# Nanobody variants against G5P

The target is DNA-binding protein G5P from Pseudomonas phage Pf3.

Target sequence: MNIQITFTDSVRQGTSAKGNPYTFQEGFLHLEDKPFPLQCQFFVESVIPAGSYQVPYRINVNNGRPELAFDFKAMKRA

Starting nanobody, numbered sequentially along the chain: QVQLQESGGGLVQAGGSLRLSCAASGSVSSNALMGWYRQAPGKQREFVAISVLKAAYYAGSVKGRFTISRDNAKNTVYLQMNSLEPEDTAVYYCNVRQLGSDYWGQGTQVTVSA

Modelled complex:
Amino acid sequence: MNIQITFTDSVRQGTSAKGNPYTFQEGFLHLEDKPFPLQCQFFVESVIPAGSYQVPYRINVNNGRPELAFDFKAMKRA
Amino acid sequence: QVQLQESGGGLVQAGGSLRLSCAASGSVSSNALMGWYRQAPGKQREFVAISVLKAAYYAGSVKGRFTISRDNAKNTVYLQMNSLEPEDTAVYYCNVRQLGSDYWGQGTQVTVSA
Repeated sequence: MNIQITFTDSVRQGTSAKGNPYTFQEGFLHLEDKPFPLQCQFFVESVIPAGSYQVPYRINVNNGRPELAFDFKAMKRA
Repeated sequence: QVQLQESGGGLVQAGGSLRLSCAASGSVSSNALMGWYRQAPGKQREFVAISVLKAAYYAGSVKGRFTISRDNAKNTVYLQMNSLEPEDTAVYYCNVRQLGSDYWGQGTQVTVSA
């Protein structure tokens, strides 16, 4: 499954309460059933160059809850 | 943190035009979604037009008649409404969304008479 995400250059970095670094990058999800893209924050391992991408994803179940898992390493410019 | 001030509503005959303006005070990201929703009596608030990422998006019922434009230097969004129909009668609300925050104006009444 692929979804289009447009990443911006807006990045927030910090340290969790346990001392682990994290990076959130602003992106916009393009959903076929929505009239405009939806703003999100994505947890990323490294800053993604701003632009539009086709991003592979899968649905995982964690502790009985569905979660989206994006494969940013396999994404392609859209 | 963001306050929205709308203007430009009023009474107009069918076929007429109005231009709505919404000025935002405070810090608004250039990546913010800025746009317009409307609510007619007895109906849910509905999407009209949104400007984001240098693109414009419209509800099907207004496409071709309404034009959204945005001036990031002034933190202002405009809605040019042409070929108005009585079904466009509603309170029009300015909306800004950024960083998980959602800001709304007080609304401006647009009334289109037959």

All structures and binding outcomes here are computed predictions, and none has been measured experimentally.

## p.Val52Leu and p.Gln98Tyr

With p.Val52Leu in CDR2 and p.Gln98Tyr in CDR3, the variant ranks lower than the starting design, which remains the reference. In the reference, binder Val52 packs against target Phe28 and Pro37, while binder Gln98 only grazes target Gln39. Both replacements add bulk, but the variant has no reliable pose to show whether crowding is responsible.

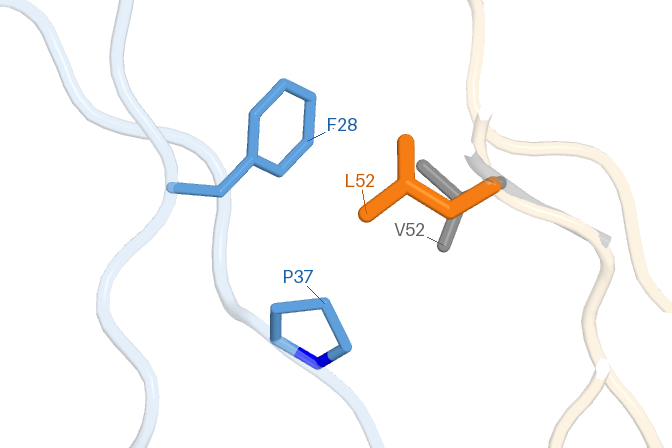
p.Val52Leu overlaid on the reference pose near target Phe28 and Pro37, with the old side chain gray, the new one orange and target residues blue. Each close-up shows one of several predicted models, with close polar atoms joined by dashes; only those that persist from model to model count as bonds in the text.

## p.Leu53Tyr and p.Tyr57Phe

The CDR2 pair p.Leu53Tyr and p.Tyr57Phe scores below the reference. Binder Leu53 normally lies on target strand residues Thr6 and Phe28, and binder Tyr57 covers the target loop of Pro35, Phe36 and Pro37. One site gains a ring and the other loses a hydroxyl. With the placement uncertain, either could be the cause.

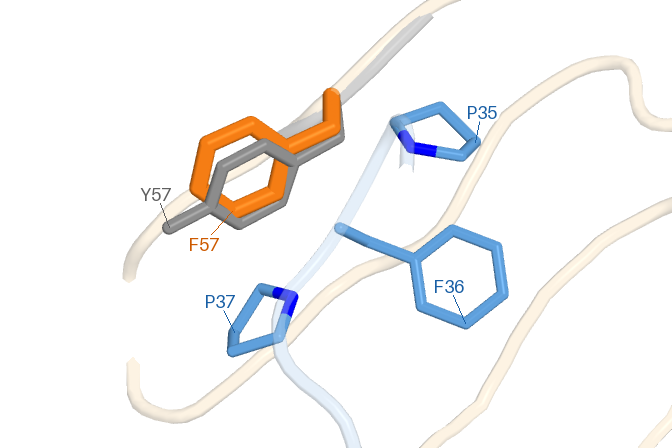
p.Tyr57Phe overlaid on the reference pose near target Pro35, Phe36 and Pro37.

## p.Ile50Leu

With p.Ile50Leu alone in CDR2, predicted binding is weaker. Binder Ile50 rests against target Phe36, whereas the leucine variant cannot be placed with confidence. These side chains are equal in size and both hydrophobic, so the position of the branch probably matters here.

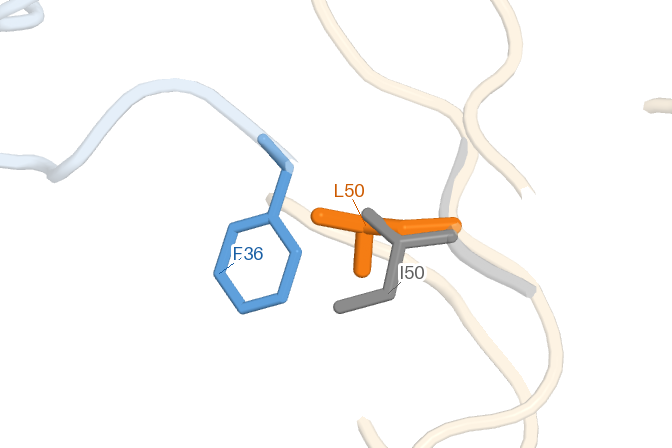
p.Ile50Leu beside target Phe36.

## p.Asn31Leu, p.Ile50Leu, p.Leu53Arg and p.Leu99Phe

Combining p.Asn31Leu, p.Ile50Leu, p.Leu53Arg and p.Leu99Phe gives a lower-ranking variant with no dependable pose. In CDR1, binder Asn31 hydrogen-bonds to target Thr8 and Glu26, which a leucine side chain cannot do. Binder Arg53 brings charge to a position that packs on target Phe28, and binder Phe99 enlarges a CDR3 residue whose backbone bonds to target Gln39. The variant also repeats p.Ile50Leu, already unfavorable by itself.

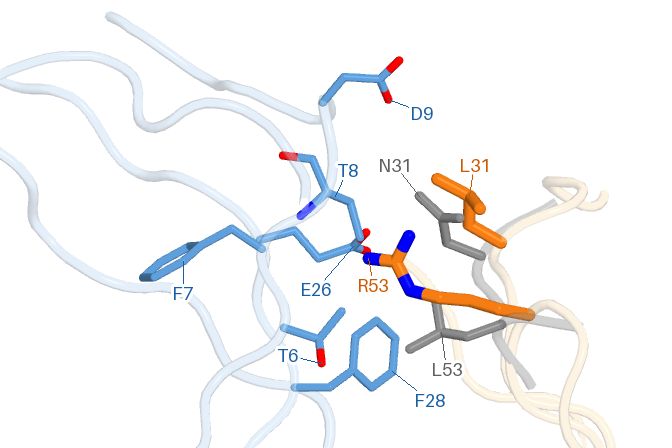
p.Asn31Leu and p.Leu53Arg overlaid on the reference pose near target Thr6, Thr8, Glu26 and Phe28.

## p.Ile50Phe and p.Val52Gly

When p.Ile50Phe joins p.Val52Gly, the modelled interface deteriorates sharply and no clear pose emerges. Phenylalanine may be too large where binder Ile50 meets target Phe36. Glycine removes the side chain with which binder Val52 touches target Phe28 and Pro37, plausibly leaving a gap.

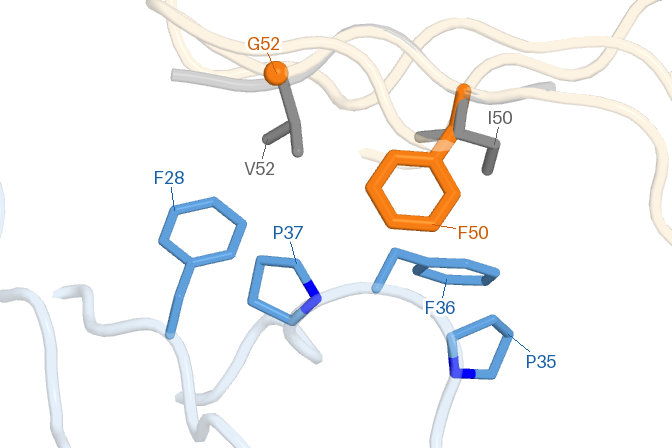
p.Ile50Phe and p.Val52Gly overlaid on the reference pose near target Phe28, Phe36 and Pro37.

## p.Leu33Phe

The CDR1 substitution p.Leu33Phe scores far below the reference. Binder Leu33 contacts target Phe28 and Phe36, and the phenylalanine variant finds no convincing pose. Having aromatic neighbors is apparently not enough to make a rigid, nonpolar ring fit.

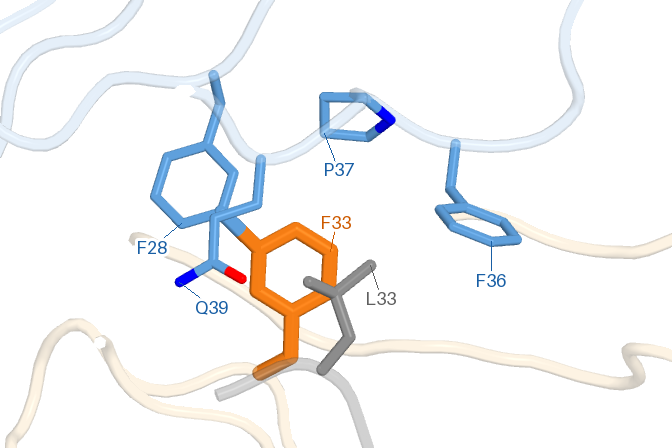
p.Leu33Phe with target Phe28, Phe36, Pro37 and Gln39.

## p.Leu33Tyr and p.Gly100Phe

With p.Leu33Tyr and the CDR3 substitution p.Gly100Phe, the modelled interface improves, and this variant becomes the reference. Binder Tyr33 keeps leucine's packing on target Phe28 and Phe36, extends it to Gln39, and hydrogen-bonds to the target backbone at Pro37 and Gln39. Its hydroxyl may anchor the ring as phenylalanine cannot. Binder position 100 merely trades a faint contact with target Gln39 for one with Gln41, although its contribution is not tested separately.

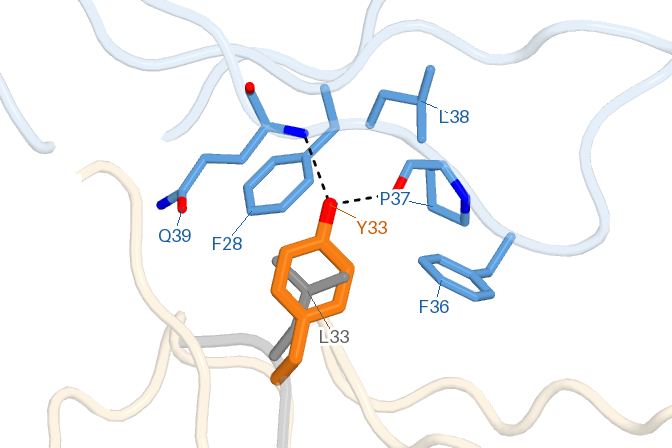
p.Leu33Tyr with target Phe28, Phe36, Pro37, Leu38 and Gln39.

## p.Val52Leu

Made alone on the new reference, p.Val52Leu leaves the nanobody less likely to bind, by the model. Valine's packing on target Phe28 and Pro37 gives way to an unresolved pose. With these binder neighbors, there may be no room for the longer side chain.

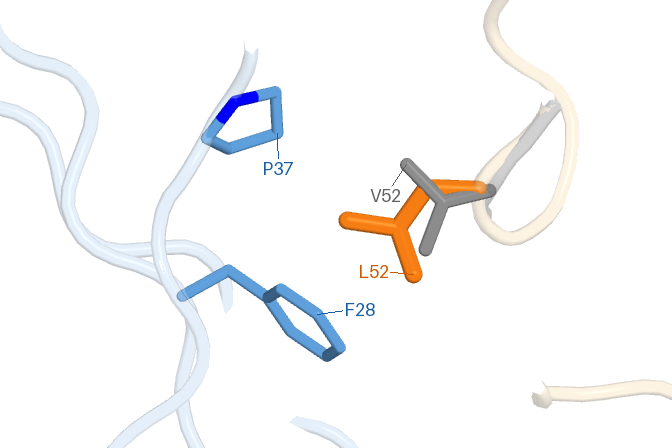
p.Val52Leu overlaid on the reference pose near target Phe28 and Pro37.

## p.Asn31Glu and p.Tyr57Phe

For p.Asn31Glu with p.Tyr57Phe, predicted binding is much weaker. Binder Asn31 packs on target Thr8 and hydrogen-bonds to target Glu26, so glutamate could set two negative charges against each other. Binder Tyr57 also loses its hydroxyl beside target Phe36 and Pro37. No trustworthy pose is available to distinguish these effects.

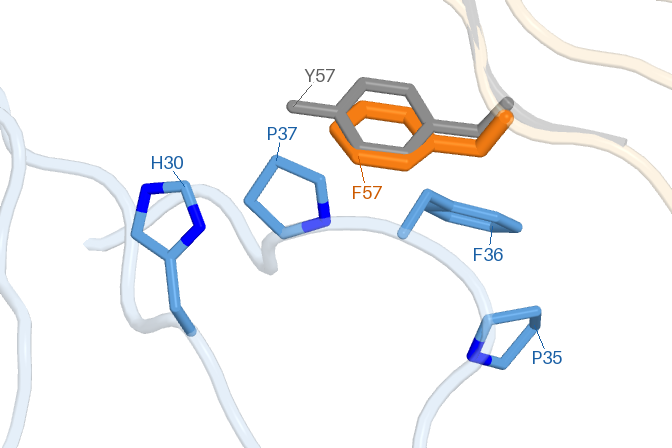
p.Tyr57Phe overlaid on the reference pose near target His30, Pro35, Phe36 and Pro37.

## p.Leu53Tyr and p.Leu99Val

The variant carrying p.Leu53Tyr and p.Leu99Val ranks lower. Binder Tyr53 retains the contacts with target Thr6 and Phe28 and adds Thr8. Binder Val99 keeps the backbone bond and packing with target Gln39 but no longer reaches Gln41. Elsewhere, binder Tyr33 loses target Phe28, so the added contact may come at the expense of central packing.

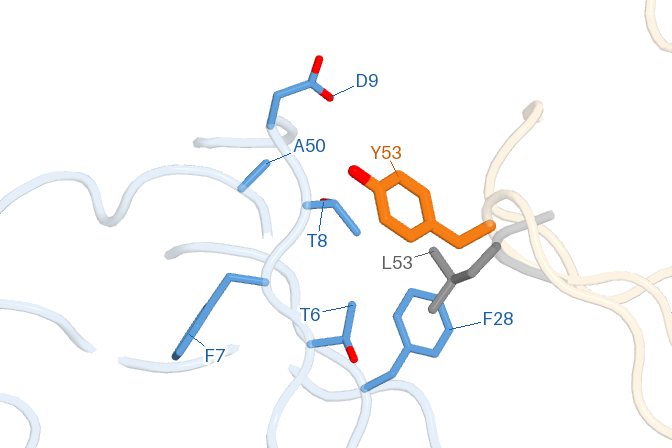
p.Leu53Tyr with target Thr6, Thr8, Phe28 and nearby residues.

## p.Leu53Asn and p.Leu99Tyr

Together, p.Leu53Asn and p.Leu99Tyr score far below the reference, with no settled pose. Polar asparagine may replace binder Leu53 poorly against target Thr6 and Phe28. Tyrosine may crowd the spot where binder Leu99 packs on target Gln39 and Gln41, straining its backbone bond to Gln39.

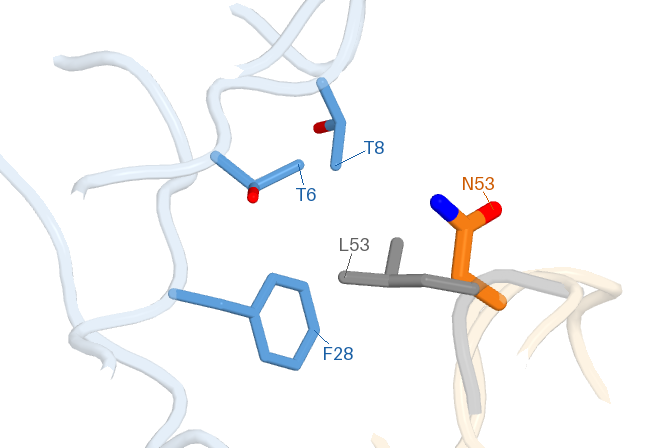
p.Leu53Asn overlaid on the reference pose near target Thr6, Thr8 and Phe28.

## p.Ile50Asp, p.Arg97Pro, p.Leu99Met and p.Phe100Ile

With p.Ile50Asp, p.Arg97Pro, p.Leu99Met and p.Phe100Ile, the modelled interface deteriorates greatly and the placement becomes uncertain. Binder Asp50 puts a charge beside hydrophobic target Phe36. Binder Arg97 only brushes that ring, but proline could distort the CDR3 backbone. Binder positions 99 and 100, near target Gln39 and Gln41, change shape too, so no single cause can be assigned.

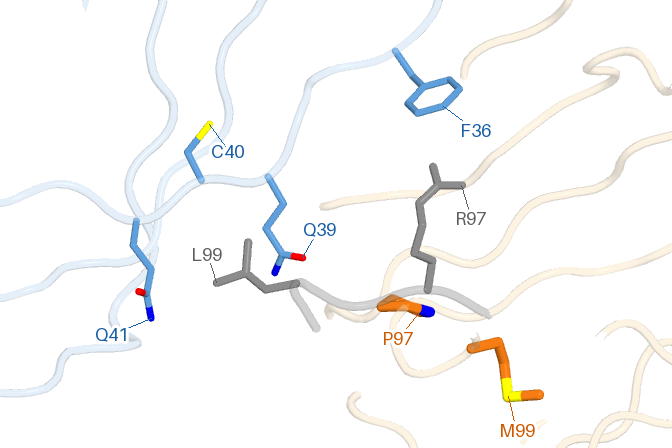
p.Leu99Met and p.Arg97Pro overlaid on the reference pose near target Phe36, Gln39, Cys40 and Gln41.

## p.Tyr33Arg and p.Tyr57Leu

After p.Tyr33Arg and p.Tyr57Leu, the nanobody is far less likely to bind, by the model, and has no well-defined pose. Arginine replaces the packing and backbone-directed hydrogen bonds of binder Tyr33 with a charge that target Phe28 and Phe36 may accommodate poorly. Binder Leu57 offers less surface than tyrosine to target Phe36 and Pro37.

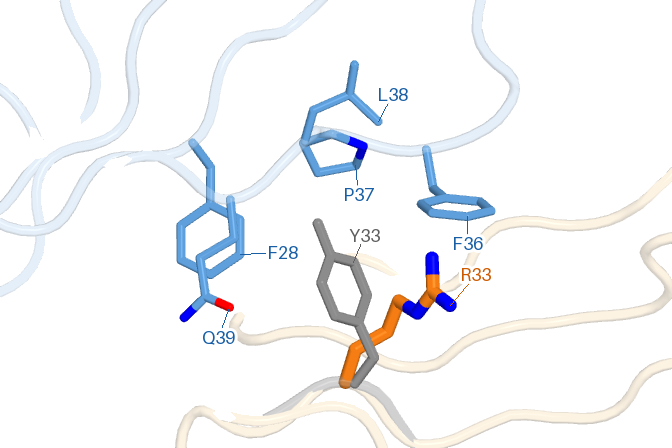
p.Tyr33Arg overlaid on the reference pose near target Phe28, Phe36, Pro37, Leu38 and Gln39.

## p.Tyr33Met, p.Ile50Ala, p.Val52Leu and p.Arg97Lys

The combination of p.Tyr33Met, p.Ile50Ala, p.Val52Leu and p.Arg97Lys ranks higher and becomes the reference. The pose shifts. Binder Met33 packs on target Phe28 and Pro37 without tyrosine's hydrogen bonds, and binder Ala50 gives up target Phe36. Binder Leu52 adds target Thr6 to valine's contacts, while binder Lys97 lies against target Phe28 and Gln39, where arginine only skimmed Phe36.

Binder Asn31 exchanges its bond to target Glu26 for one to the Asp9 backbone. Binder Tyr57 gains target His30, and binder Phe100 gains target Ser10. Binder Leu53 leaves target Phe28, and binder Leu99 loses its backbone bond to target Gln39. Since p.Val52Leu is unfavorable alone, slimmer neighbors at binder positions 33 and 50 may be making room for it.

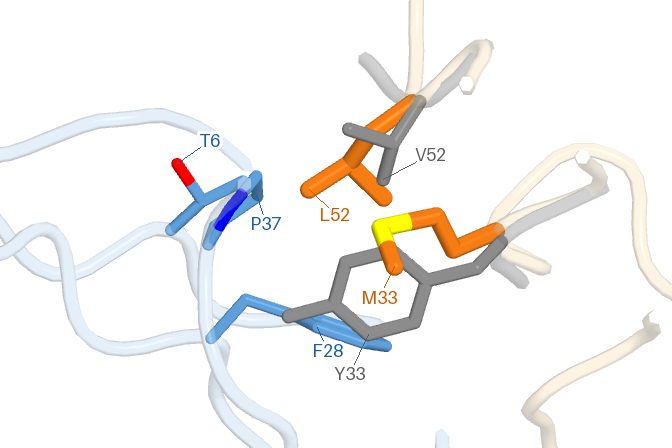
p.Tyr33Met and p.Val52Leu near target Thr6, Phe28 and Pro37, with the previous binder overlaid on the new pose.

## p.Ser29Asn, p.Leu52Ile, p.Tyr57Glu and p.Leu99Phe

With p.Ser29Asn, p.Leu52Ile, p.Tyr57Glu and p.Leu99Phe, predicted binding is far weaker. In CDR1, binder Asn29 touches target Asp9 as lightly as serine does. Binder Ile52 loses target Pro37, and binder Glu57 loses target His30. Binder Phe99 packs on target Ser10 but lacks the backbone bond that Leu99 now makes to target Glu26. Thinner packing and the missing bond probably both contribute.

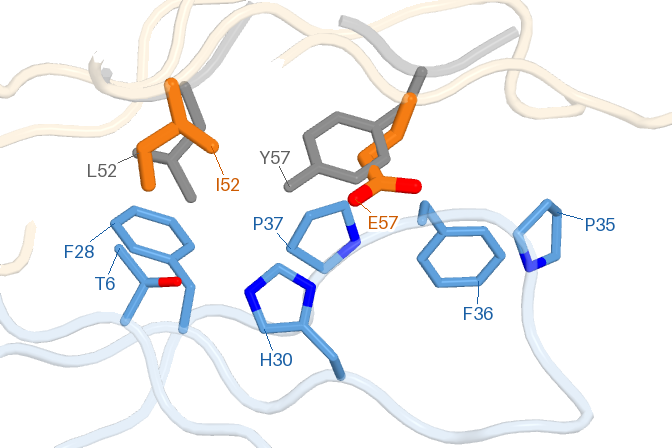
p.Leu52Ile and p.Tyr57Glu with target Thr6, Phe28, His30, Pro35, Phe36 and Pro37.

## p.Gln98Tyr and p.Leu99Ala

The CDR3 pair p.Gln98Tyr and p.Leu99Ala scores above the reference and replaces it. Binder Gln98 scarcely reaches target Glu26 and Gln39, whereas Tyr98 hydrogen-bonds to target Asp9. Binder Ala99 keeps the backbone bond to target Glu26 and adds one to Ser10, and binder Met33 gains target Phe36. A small side chain may let the CDR3 backbone approach more closely, though the two substitutions cannot be credited separately.

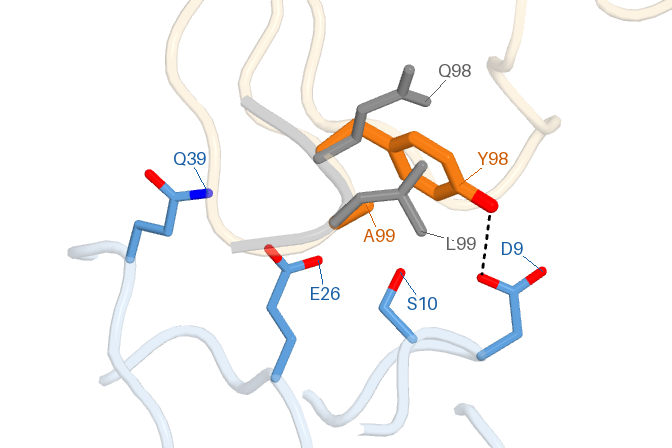
p.Leu99Ala and p.Gln98Tyr with target Asp9, Ser10, Glu26 and Gln39.

## p.Asp102Glu

With p.Asp102Glu in CDR3, the modelled interface improves, and the substitution is kept. Both acidic side chains make only marginal contact with target Gln39, so the contacts do not explain the gain.

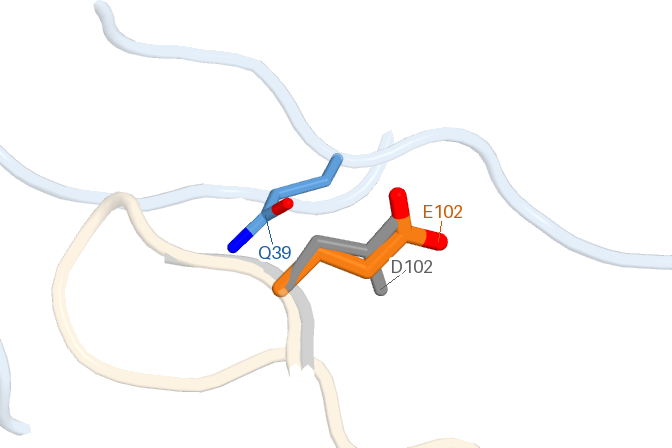
p.Asp102Glu beside target Gln39.

## The resulting design and what the target favors

The best design carries p.Leu33Met, p.Ile50Ala, p.Val52Leu, p.Arg97Lys, p.Gln98Tyr, p.Leu99Ala, p.Gly100Phe and p.Asp102Glu. It ranks far higher than the starting design, and its interface is confidently predicted.

Final sequence: QVQLQESGGGLVQAGGSLRLSCAASGSVSSNAMMGWYRQAPGKQREFVAASLLKAAYYAGSVKGRFTISRDNAKNTVYLQMNSLEPEDTAVYYCNVKYAFSEYWGQGTQVTVSA

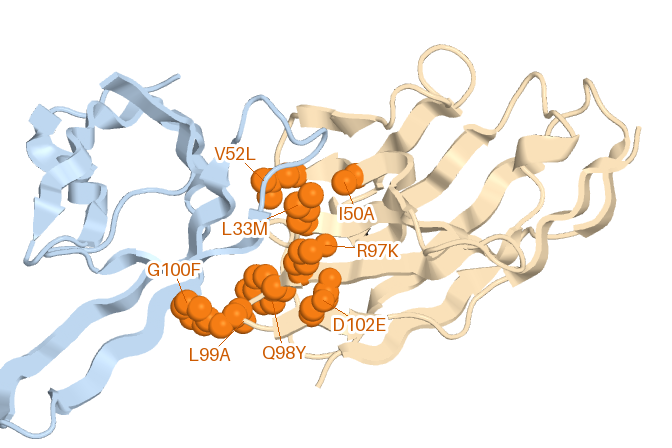
The final complex, with the target pale blue, the binder pale orange and side chains that differ from the start as orange spheres.

The predictions favor a closely fitted hydrophobic cover over target Phe28 and the Pro35 to Pro37 loop. Flexible Met33, Leu52 and the long chain of Lys97 form the binder's contact with target Phe28. Binder Tyr57 and framework Phe47 lay aromatic rings on the loop, while binder Leu53 packs on target Thr6 and Gly51. Small Ala50 may leave space for this arrangement.

Beside that patch, the model favors hydrogen-bonding partners. Binder Ser29, Asn31 and Tyr98 engage target Asp9, and the backbone of binder Ala99, Phe100 and Ser101 bonds to target Ser10, Glu26 and Gln39. This appears to suit a small residue at binder position 99 and a broad ring at 100, which packs on target Ser10, Val11, Arg12, Gln25, Glu26 and Gln41. Glutamate is preferred to aspartate at binder position 102.

The predictions disfavor binder Phe33 and Leu50 as single changes to the start. More tentatively, because these occur only in combinations, they argue against replacing binder Asn31, Leu53 or Tyr57, placing rings at 99, or putting charges at 33 or 50. Binder Leu52 and Tyr98 appear in both lower- and higher-ranking variants, so each side chain is best judged together with its neighbors and the pose.